Engineer: The target is large ribosomal subunit protein uL30 from Chloroflexota: MKLLQRLKKTRRLRMMMMARLKIRWDRSQIGYPEDQRRTIRALGLRRLHQTIERDDSPTIRGMLHKVRHLISVEILEGGTK

The starting antibody Fv, numbered sequentially along each chain, is: VH: QVQLLESGAVLARPGTSVKISCKASGFTSKNLLIHWVKQRPGQGLEWIGGNIMVINESMYDPKFQGRVTITADTSTSTVFMELSSLRSEDTAVYYCARELSHPFYYWGQGTLVTVSS VL: DIQMTQSPSSLSASVGDRVTITCKASQDIYLLLSWYQQKPEKAPKSLIYYAVFSIDGVPSRFSGSGSGTDYTLTISSLQPEDFATYYCLQGWDLPLTFGGGTKVEIK

Predicted structure:
């Protein structure tokens, strides 16, 4: 919400062009800080090795960056809607 | 086969205009964001501008605004770049590229524009 | 405009060497940085996006790191096919701007 309010119009329009992502939870969060565990849950990952799909966005990318060592990400080139 | 296919090389005189094209084929989405990138011989990459095809909205580097026009034909999935008042420093390869989740994921093969006096 | 300062402008290294290429932005670009490889007379090819994520099919020896204004591309073990010029691109604000490029030569 705050991020979207701060973005210039053209950047917001470019965000509408973002693809869909295929995200897989590869490694256990055991032994990692609590904020990373909360991030896994916030992404919607419930089980180790689960695959989910999410619309790409700057917000989602921030979450993925925080847990990048625990997950795999694939851009779905034709997967919008 | 997914690809961006650019129009052929152009030889032009100073002071004239050139219009080159970039046809997108094989993509499952018509929601394309296409950019144009200039590369002078032996030099680096320079962003010119782009077009959001579904709303036909263009954006430009101010250095090129006033001389470049980027348009799209959604029925043929083709983006055009017209550069006017050609100068010798406009001699370059012009690439089109599709932005997909930020990176320029797909690139055309490049169009050589040669401006000779 | 956001200036992207890429270094070094060129380097020579041996097969197997670790190579590091740096891009510095004139302001925060919020991880919206991508890396490209270009071989002579070919179109660029995307390697890394959002600073750290690899495009599918890119060899694992290529990795990206950084945040804020400072970003790095690392080739962990240089191979003969990695002879190319590398560019960064910031995607945070218009106009989009490339780094000046780094030519990598293999001894």
């Amino acid at each position: 919400m705050k991020l979207l309010q701060r973005l210039k119009k053209t950047r917001r329009l470019r965000m509408m062009m973002m693809a869909r992502l295929k995200i897989r939870w590869d490694r256990s969060q055991i032994g990692y800080p609590e904020d990373q565990r909360r991030t896994i849950r916030a992404l919607g990952l419930r089980r180790l090795h689960q695959t989910i799909e999410r619309d790409d966005s700057p917000t989602i990318r921030g979450m993925l960056h925080k847990v990048r060592h625990l997950i795999s990400v694939e851009i779905l080139e034709g997967g919008t809607k | 086969q997914v690809q961006l296919l650019e129009s052929g090389a152009v030889l032009a005189r100073p002071g004239t205009s050139v219009k080159i094209s970039c046809k997108a084929s094989g993509f499952t989405s018509k929601n394309l964001l296409i950019h144009w990138v200039k590369q002078r011989p032996g030099q680096g990459l320079e962003w010119i501008g782009g077009n959001i095809m579904v709303i036909n909205e263009s954006m430009y580097d101010p250095k090129f605004q006033g001389r470049v026009t980027i348009t799209a034909d959604t029925s043929t999935s083709t983006v055009f770049m017209e550069l006017s008042s050609l100068r010798s420093e406009d001699t370059a390869v012009y690439y089109c590229a599709r932005e997909l989740s930020h990176p320029f994921y797909y690139w055309g093969q490049g169009t050589l524009v040669t401006v000779s006096s | 405009d956001i200036q992207m300062t890429q270094s070094p402008s060129s380097l020579s290294a041996s097969v197997g060497d670790r190579v590091t290429i740096t891009c510095k932005a004139s302001q925060d670009i919020y991880l919206l940085l991508s890396w490209y490889q270009q071989k002579p007379e070919k179109a660029p090819k995307s390697l890394i996006y959002y600073a750290v994520f690899s495009i599918d099919g890119v060899p694992s020896r290529f990795s990206g790191s950084g945040s804020g204004t400072d970003y790095t591309l690392t080739i962990s073990s240089l191979q003969p096919e990695d002879f190319a010029t590398y560019y960064c691109l910031q995607g945070w604000d218009l106009p989009l701007t490339f780094g000046g490029g780094t030519k990598v030569e293999i001894k």

Analyst: All structures and binding effects here are computed, and none is measured.

Engineer: Consider VL L32R in CDR-L1, where leucine has no steady contact, with framework VL Y49N, where tyrosine packs on target R61 and I75. Does predicted binding rise, fall or hold?

Analyst: It rises, and both carry forward. VL R32 grazes target P58, VL N49 only brushes R61 and I75, and VH H102 gains packing on target M18. Losing the ring may let neighboring loops settle closer, but neither mutation is isolated.

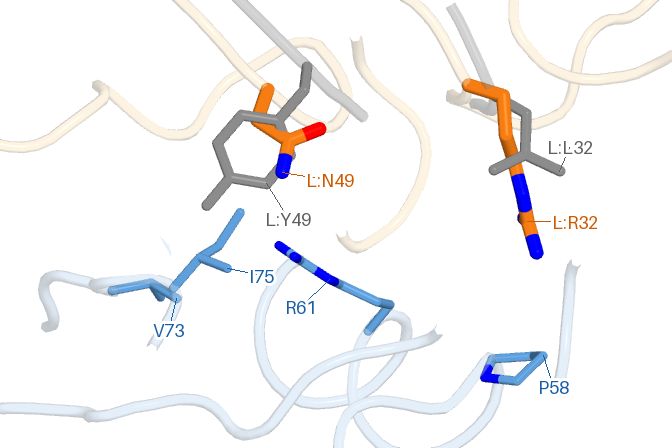
VL Y49N and L32R near target P58, R61 and I75, with old side chains gray, new ones orange and target residues blue. Here and below, any dashes link polar atoms that lie close in one sampled model; some don't hold up in repeat predictions, and the text doesn't count them.

Engineer: I'm tempted to skip VH P103L in CDR-H3 with VL I55V in CDR-L2, since neither old residue steadily touches the target. Would I miss a better binder?

Analyst: Yes, the prediction improves, so both stay. VH L103 packs on target I75, plausibly covering hydrophobic surface that proline misses, while VL V55 makes no lasting contact. VH R98 also packs on target E77, and VH H102 hydrogen-bonds to target R14.

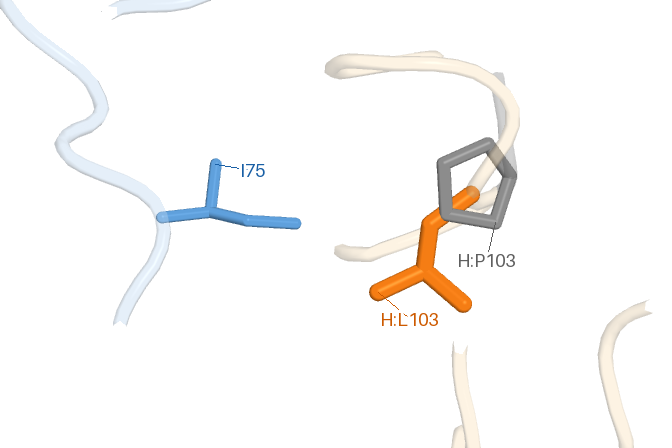
VH P103L beside target I75.

Engineer: VH S101 hydrogen-bonds to target D56 and the A19 backbone, and VL V52 packs on target H65 and R68. True or false: VH S101I with VL V52P changes predicted binding very little.

Analyst: False; it falls far below the best design so far, with no reliable pose. Isoleucine lacks serine's hydroxyl and proline constrains the backbone, so either could be responsible.

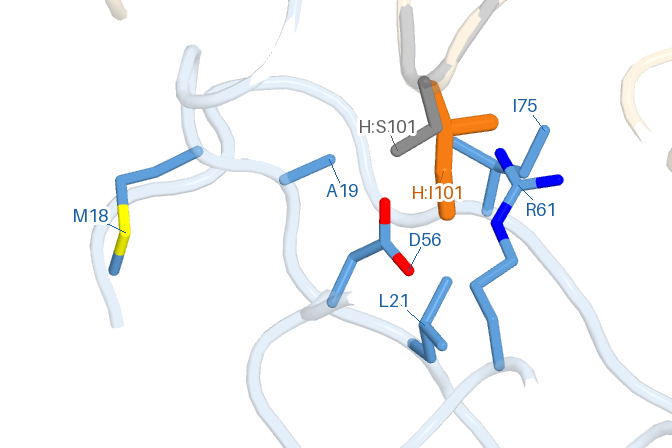
VH S101I with target A19 and D56.

Engineer: Take VH R98Y, S101N and Y106N with VL D93W. VH R98 and Y106 contact target E77, VH S101 bonds to target A19 and D56, and VL D93 salt-bridges target R11. Which way does the prediction move?

Analyst: Sharply down, and the antibody can't be placed with confidence. Disturbing so many polar contacts together may be too much, though the culprit is unclear.

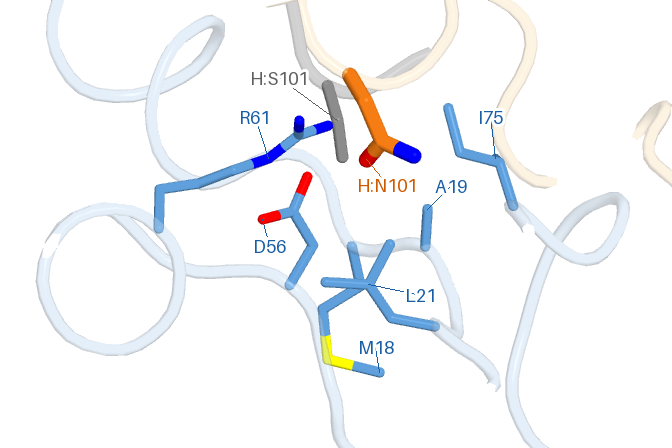
VH S101N with target A19, D56 and R61.

Engineer: In CDR-L3, VL D93G gives up that R11 salt bridge, and VL L94P replaces a leucine grazing target T10 and R14. Would dropping this design cost me a better binder?

Analyst: No, it is predicted to bind about the same, and isn't adopted. The proline packs on target L7 and T10, the glycine brushes R11, and VL W92 gains a backbone hydrogen bond to R11. Other contacts disappear, so gains and losses may cancel.

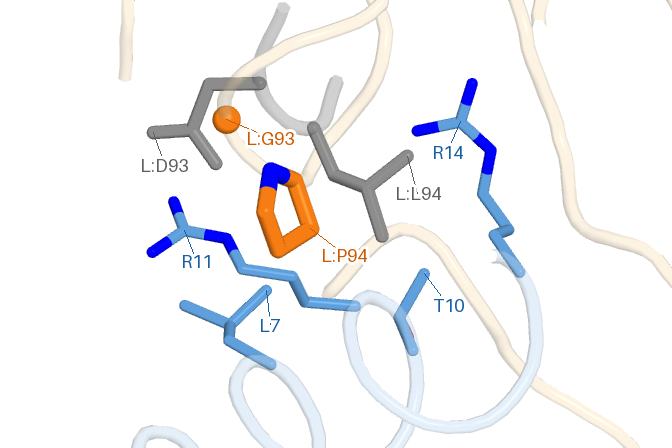
VL L94P and D93G near target L7, T10 and R11.

Engineer: VL L31 packs on target H65, and VL V52 on H65 and R68. True or false: VL L31A with V52G leaves predicted binding much as it is.

Analyst: False; it declines. Neither replacement holds a contact, probably because both are too short to reach that helix.

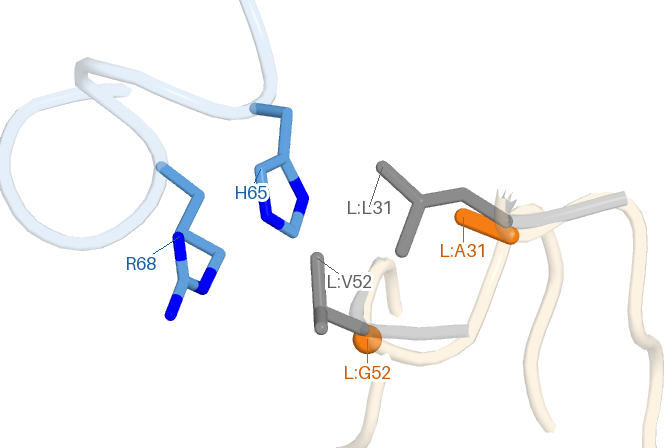
VL V52G and L31A with target H65 and R68.

Engineer: Consider VL N49E, where asparagine brushes target R61 and I75, with VL D93I, where aspartate pairs with target R11. Up, down or level?

Analyst: Level in the prediction, so the best design so far stands. VL E49 salt-bridges R61 and packs on I75, while VL I93 grazes target L7. The new bridge may offset lost ones, including that of VH E57 to target R6.

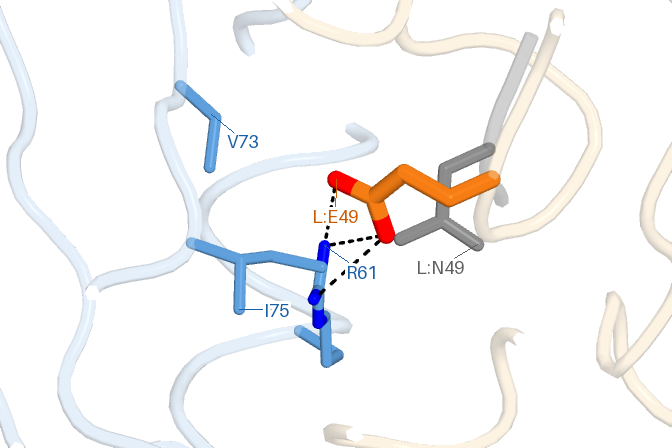
VL N49E near target R61 and I75.

Engineer: Can I leave out VH S29F and L103T with VL R32D and N49Y? VH S29's backbone bonds to target E77, and VH L103 packs on target I75. VL R32 grazes target M15 and P58, and VL N49 grazes R61 and I75.

Analyst: Yes, predicted binding is far weaker. VL D32 salt-bridges R61, and VL Y49 packs on I75 and target V73. But VH T103 loses I75, VH F29 only skims E77, and VH T28 loses its E77 hydrogen bonds. Those losses likely outweigh the gains.

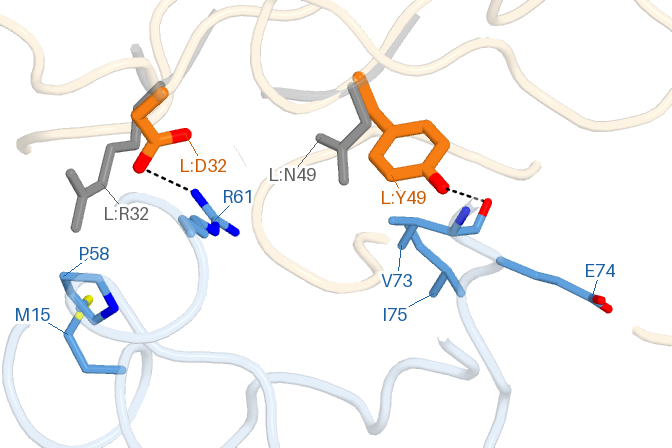
VL N49Y and R32D near target R61, V73 and I75.

Engineer: VH L32 brushes target M17, VH L33 packs on target R14 and M17, VH Y106 packs on target E77, and VL G91's backbone bonds to R14. True or false: VH L32E, L33K and Y106F with VL G91N hardly alter the prediction.

Analyst: False; it deteriorates greatly, leaving no dependable pose. Charges beside a methionine may be costly, especially a lysine also near R14, but the other mutations could contribute.

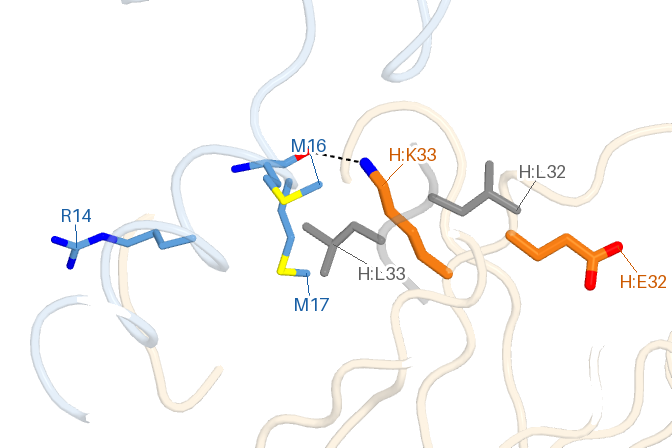
VH L33K and L32E with target R14 and M17.

Engineer: Consider VH I55F and H102L with VL W92E and D93G. VH I55 packs on target L13, while VH H102 bonds to target R14 and packs on M18. VL W92 grazes R14, and VL D93 pairs with target R11. What happens to predicted binding?

Analyst: It rises, and all four carry forward. VH F55 covers target L13, M16 and M17, and VH L102 packs on target M15 and M18. VL E92 takes over the R11 salt bridge and adds a backbone hydrogen bond, while VL G93 just brushes R11. Nonpolar side chains probably suit this methionine-rich helix, though the credit can't be divided.

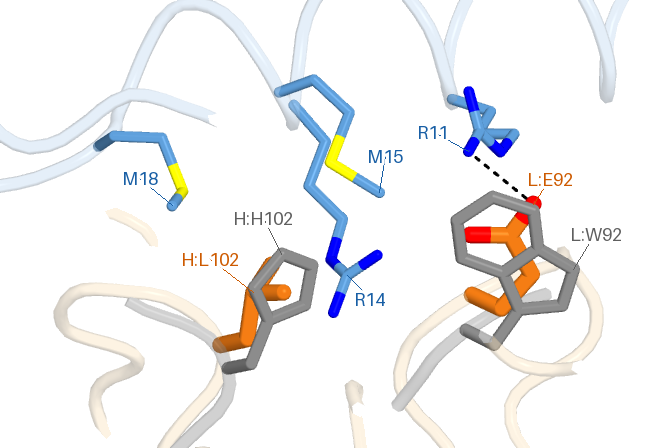
VH H102L and VL W92E near target R11, M15 and M18.

Engineer: VH R98 now salt-bridges target E77, and VL N49 hydrogen-bonds to target R61 and packs on I75. If I skip VH R98M with VL N49F, do I miss an improvement?

Analyst: No, computed binding drops steeply. VL F49 packs on target V73 and I75 without the R61 bond. VH M98 loses E77, as do VH T28 and S29. Both replacements remove polar partners that charged target residues seem to need.

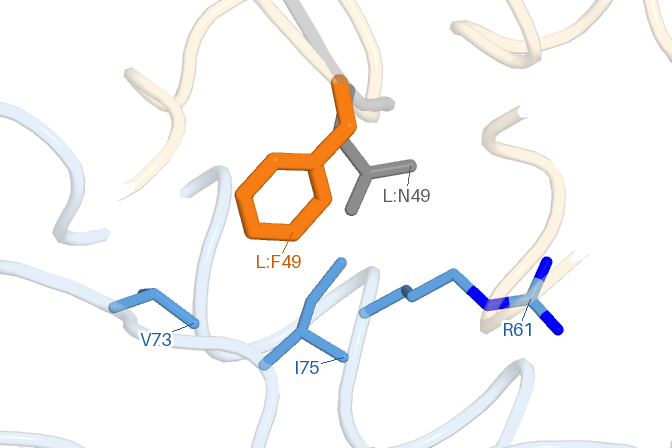
VL N49F near target R61, V73 and I75.

Engineer: VH T28 bonds to target E77, VH L100 packs on target A19, I75 and E77, VH L102 on target M15 and M18, and VL Y50 on target R61. True or false: VH T28Y, L100M and L102E with VL Y50D make little predicted difference.

Analyst: False; the prediction worsens. Both new acids salt-bridge R61, but VH E102 loses M15, VH M100 loses A19, and VH Y28 gives up the side-chain hydrogen bond to E77. Extra charge pairs apparently don't repay those losses.

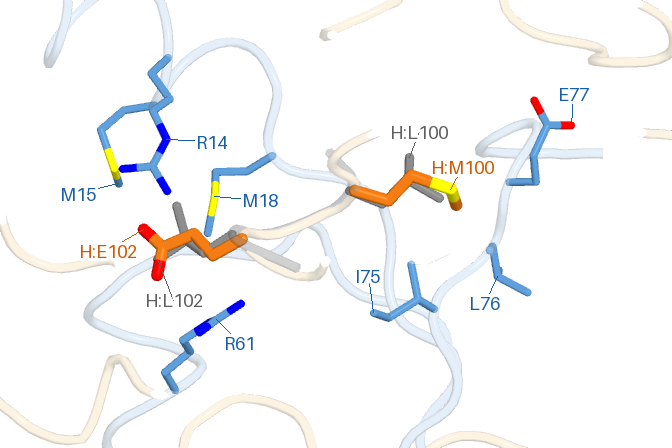
VH L100M and L102E near target M18, R61, I75 and E77.

Engineer: Consider VH F55I and L102H with VL R32L and E92W, all starting residues restored. VH F55 and L102 cover the target methionines, VL E92 pairs with target R11, and VL R32 sits near that same positive charge. Better, worse or equal?

Analyst: Far worse, by prediction. VH I55 keeps only target L13, VH H102 only target M18, and neither VL replacement holds a contact. Easing the repulsion seemingly can't make up for the lost packing and salt bridge.

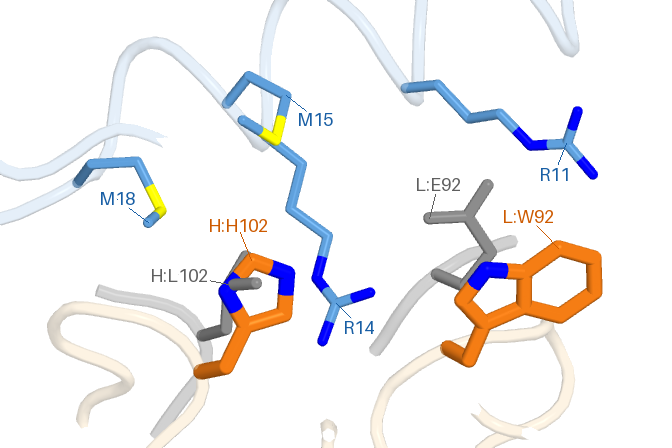
VH L102H and VL E92W with target R11, M15 and M18.

Engineer: I'm tempted to drop VL N49I with P95W. The asparagine contacts target R61 and I75, and the proline grazes target L7. Would I lose a stronger binder?

Analyst: No, expected binding falls a long way. VL W95 packs on L7 and VL I49 keeps I75, but the R61 hydrogen bond goes, and VL R32 ends up near R61's like charge. Removing proline may also reshape CDR-L3.

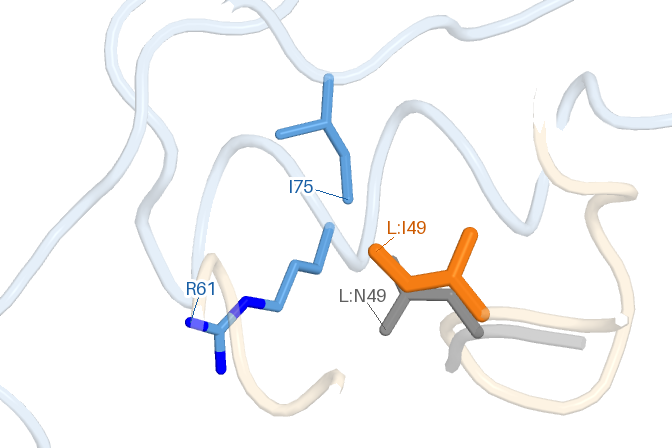
VL N49I with target R61 and I75.

Engineer: VL V52 packs on target H65 and R68, and VL G93 brushes target R11. True or false: VL V52K with G93N barely shifts predicted binding.

Analyst: False; it is much weaker. VL N93 hydrogen-bonds to R11, but VL K52 keeps only H65, and VL F53 loses target I71. Lysine probably fits poorly beside positive R68, where valine offers compact, uncharged packing.

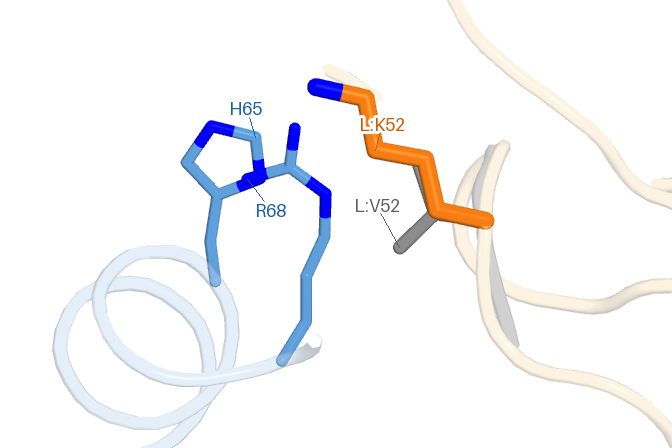
VL V52K with target H65 and R68.

Engineer: Take VH F55I and L102H, again at the target methionines, with VL N49Y and G93D. VL N49 bonds to target R61, and VL G93 skims target R11. Where does the prediction go?

Analyst: Far down. VL D93 salt-bridges R11 and VH H102 retains target M15 and M18. However, VH I55 loses target M16 and M17, and VL Y49 packs on target I75 without bonding to R61. Those losses plausibly dominate.

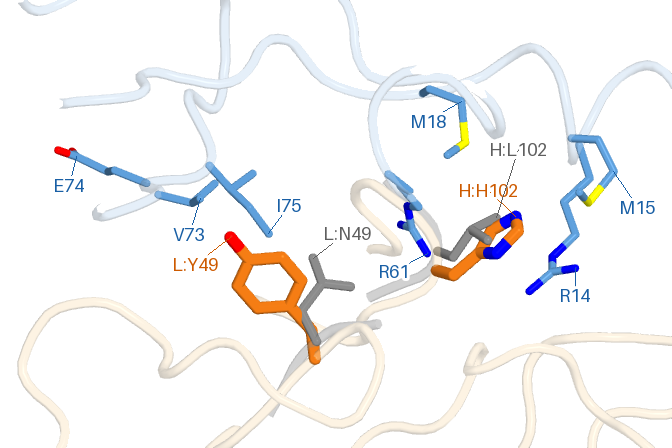
VH L102H and VL N49Y near target M15, M18, R61 and I75.

Engineer: VH V54 packs on target M17, and VH S101 bonds to target A19 and D56. Would skipping VH V54T with S101P forfeit a gain?

Analyst: No, the prediction is far poorer, with no trustworthy pose. Isoleucine, asparagine and proline at VH 101 all accompany that result, suggesting serine's small hydroxyl matters, although none comes alone.

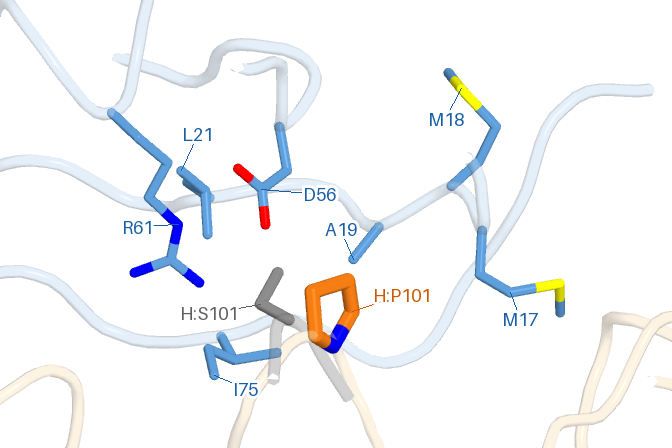
VH S101P with target A19 and D56.

Engineer: VH L100 packs on target A19, I75 and E77, and VL G93 brushes target R11. True or false: VH L100K with VL G93Y roughly preserves predicted binding.

Analyst: False; it drops heavily. VH K100 keeps I75, salt-bridges E77 and bonds to the target L76 backbone, but leaves A19. VL Y93 finds no steady partner. VH T28 and S29 lose hydrogen bonds to E77, so lysine may disrupt a better arrangement.

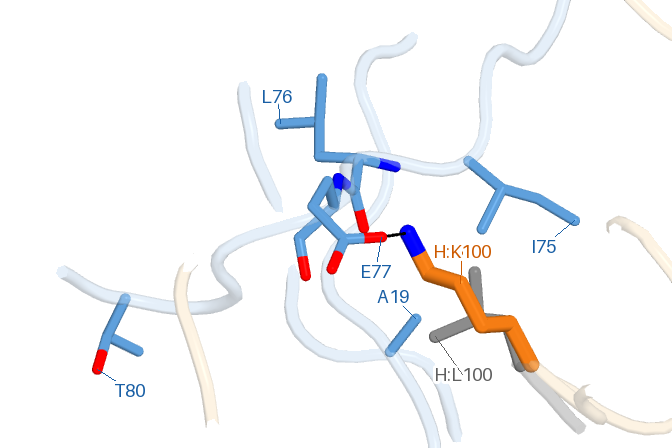
VH L100K near target A19, I75, L76 and E77.

Engineer: Which design is best overall?

Analyst: The one with VH I55F, H102L and P103L and VL L32R, Y49N, I55V, W92E and D93G. It is predicted to bind far better than the start, with a confidently modelled interface: VH: QVQLLESGAVLARPGTSVKISCKASGFTSKNLLIHWVKQRPGQGLEWIGGNIMVFNESMYDPKFQGRVTITADTSTSTVFMELSSLRSEDTAVYYCARELSLLFYYWGQGTLVTVSS VL: DIQMTQSPSSLSASVGDRVTITCKASQDIYLRLSWYQQKPEKAPKSLINYAVFSVDGVPSRFSGSGSGTDYTLTISSLQPEDFATYYCLQGEGLPLTFGGGTKVEIK

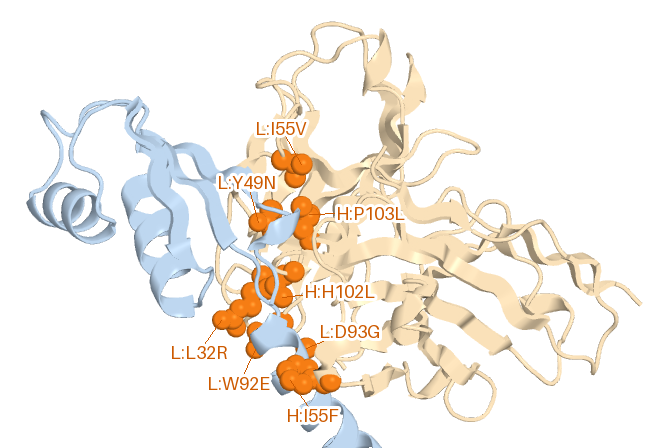
The final complex, with the target pale blue, the binder pale orange and side chains that differ from the start as orange spheres.

Engineer: What does this target want from a binder?

Analyst: The predictions favor hydrophobic cover: VH F55 and L102 on the target's helix from L13 to M18, VH L100 and L103 on target I75, and VL L31, V52 and F53 around target L64, H65 and R68.

They also favor specific polar partners: VH S101 for target A19 and D56, VH T28, S29 and R98 for target E77, VH E99 for target R14, and an acid at VL 92 for target R11. At VL 49, asparagine or glutamate beside target R61 fares better than aromatic or aliphatic residues.

They argue against replacing VH S101, shrinking or charging VL V52, and trading packing for salt bridges. Since every design changes several residues together, each single-position preference remains an inference.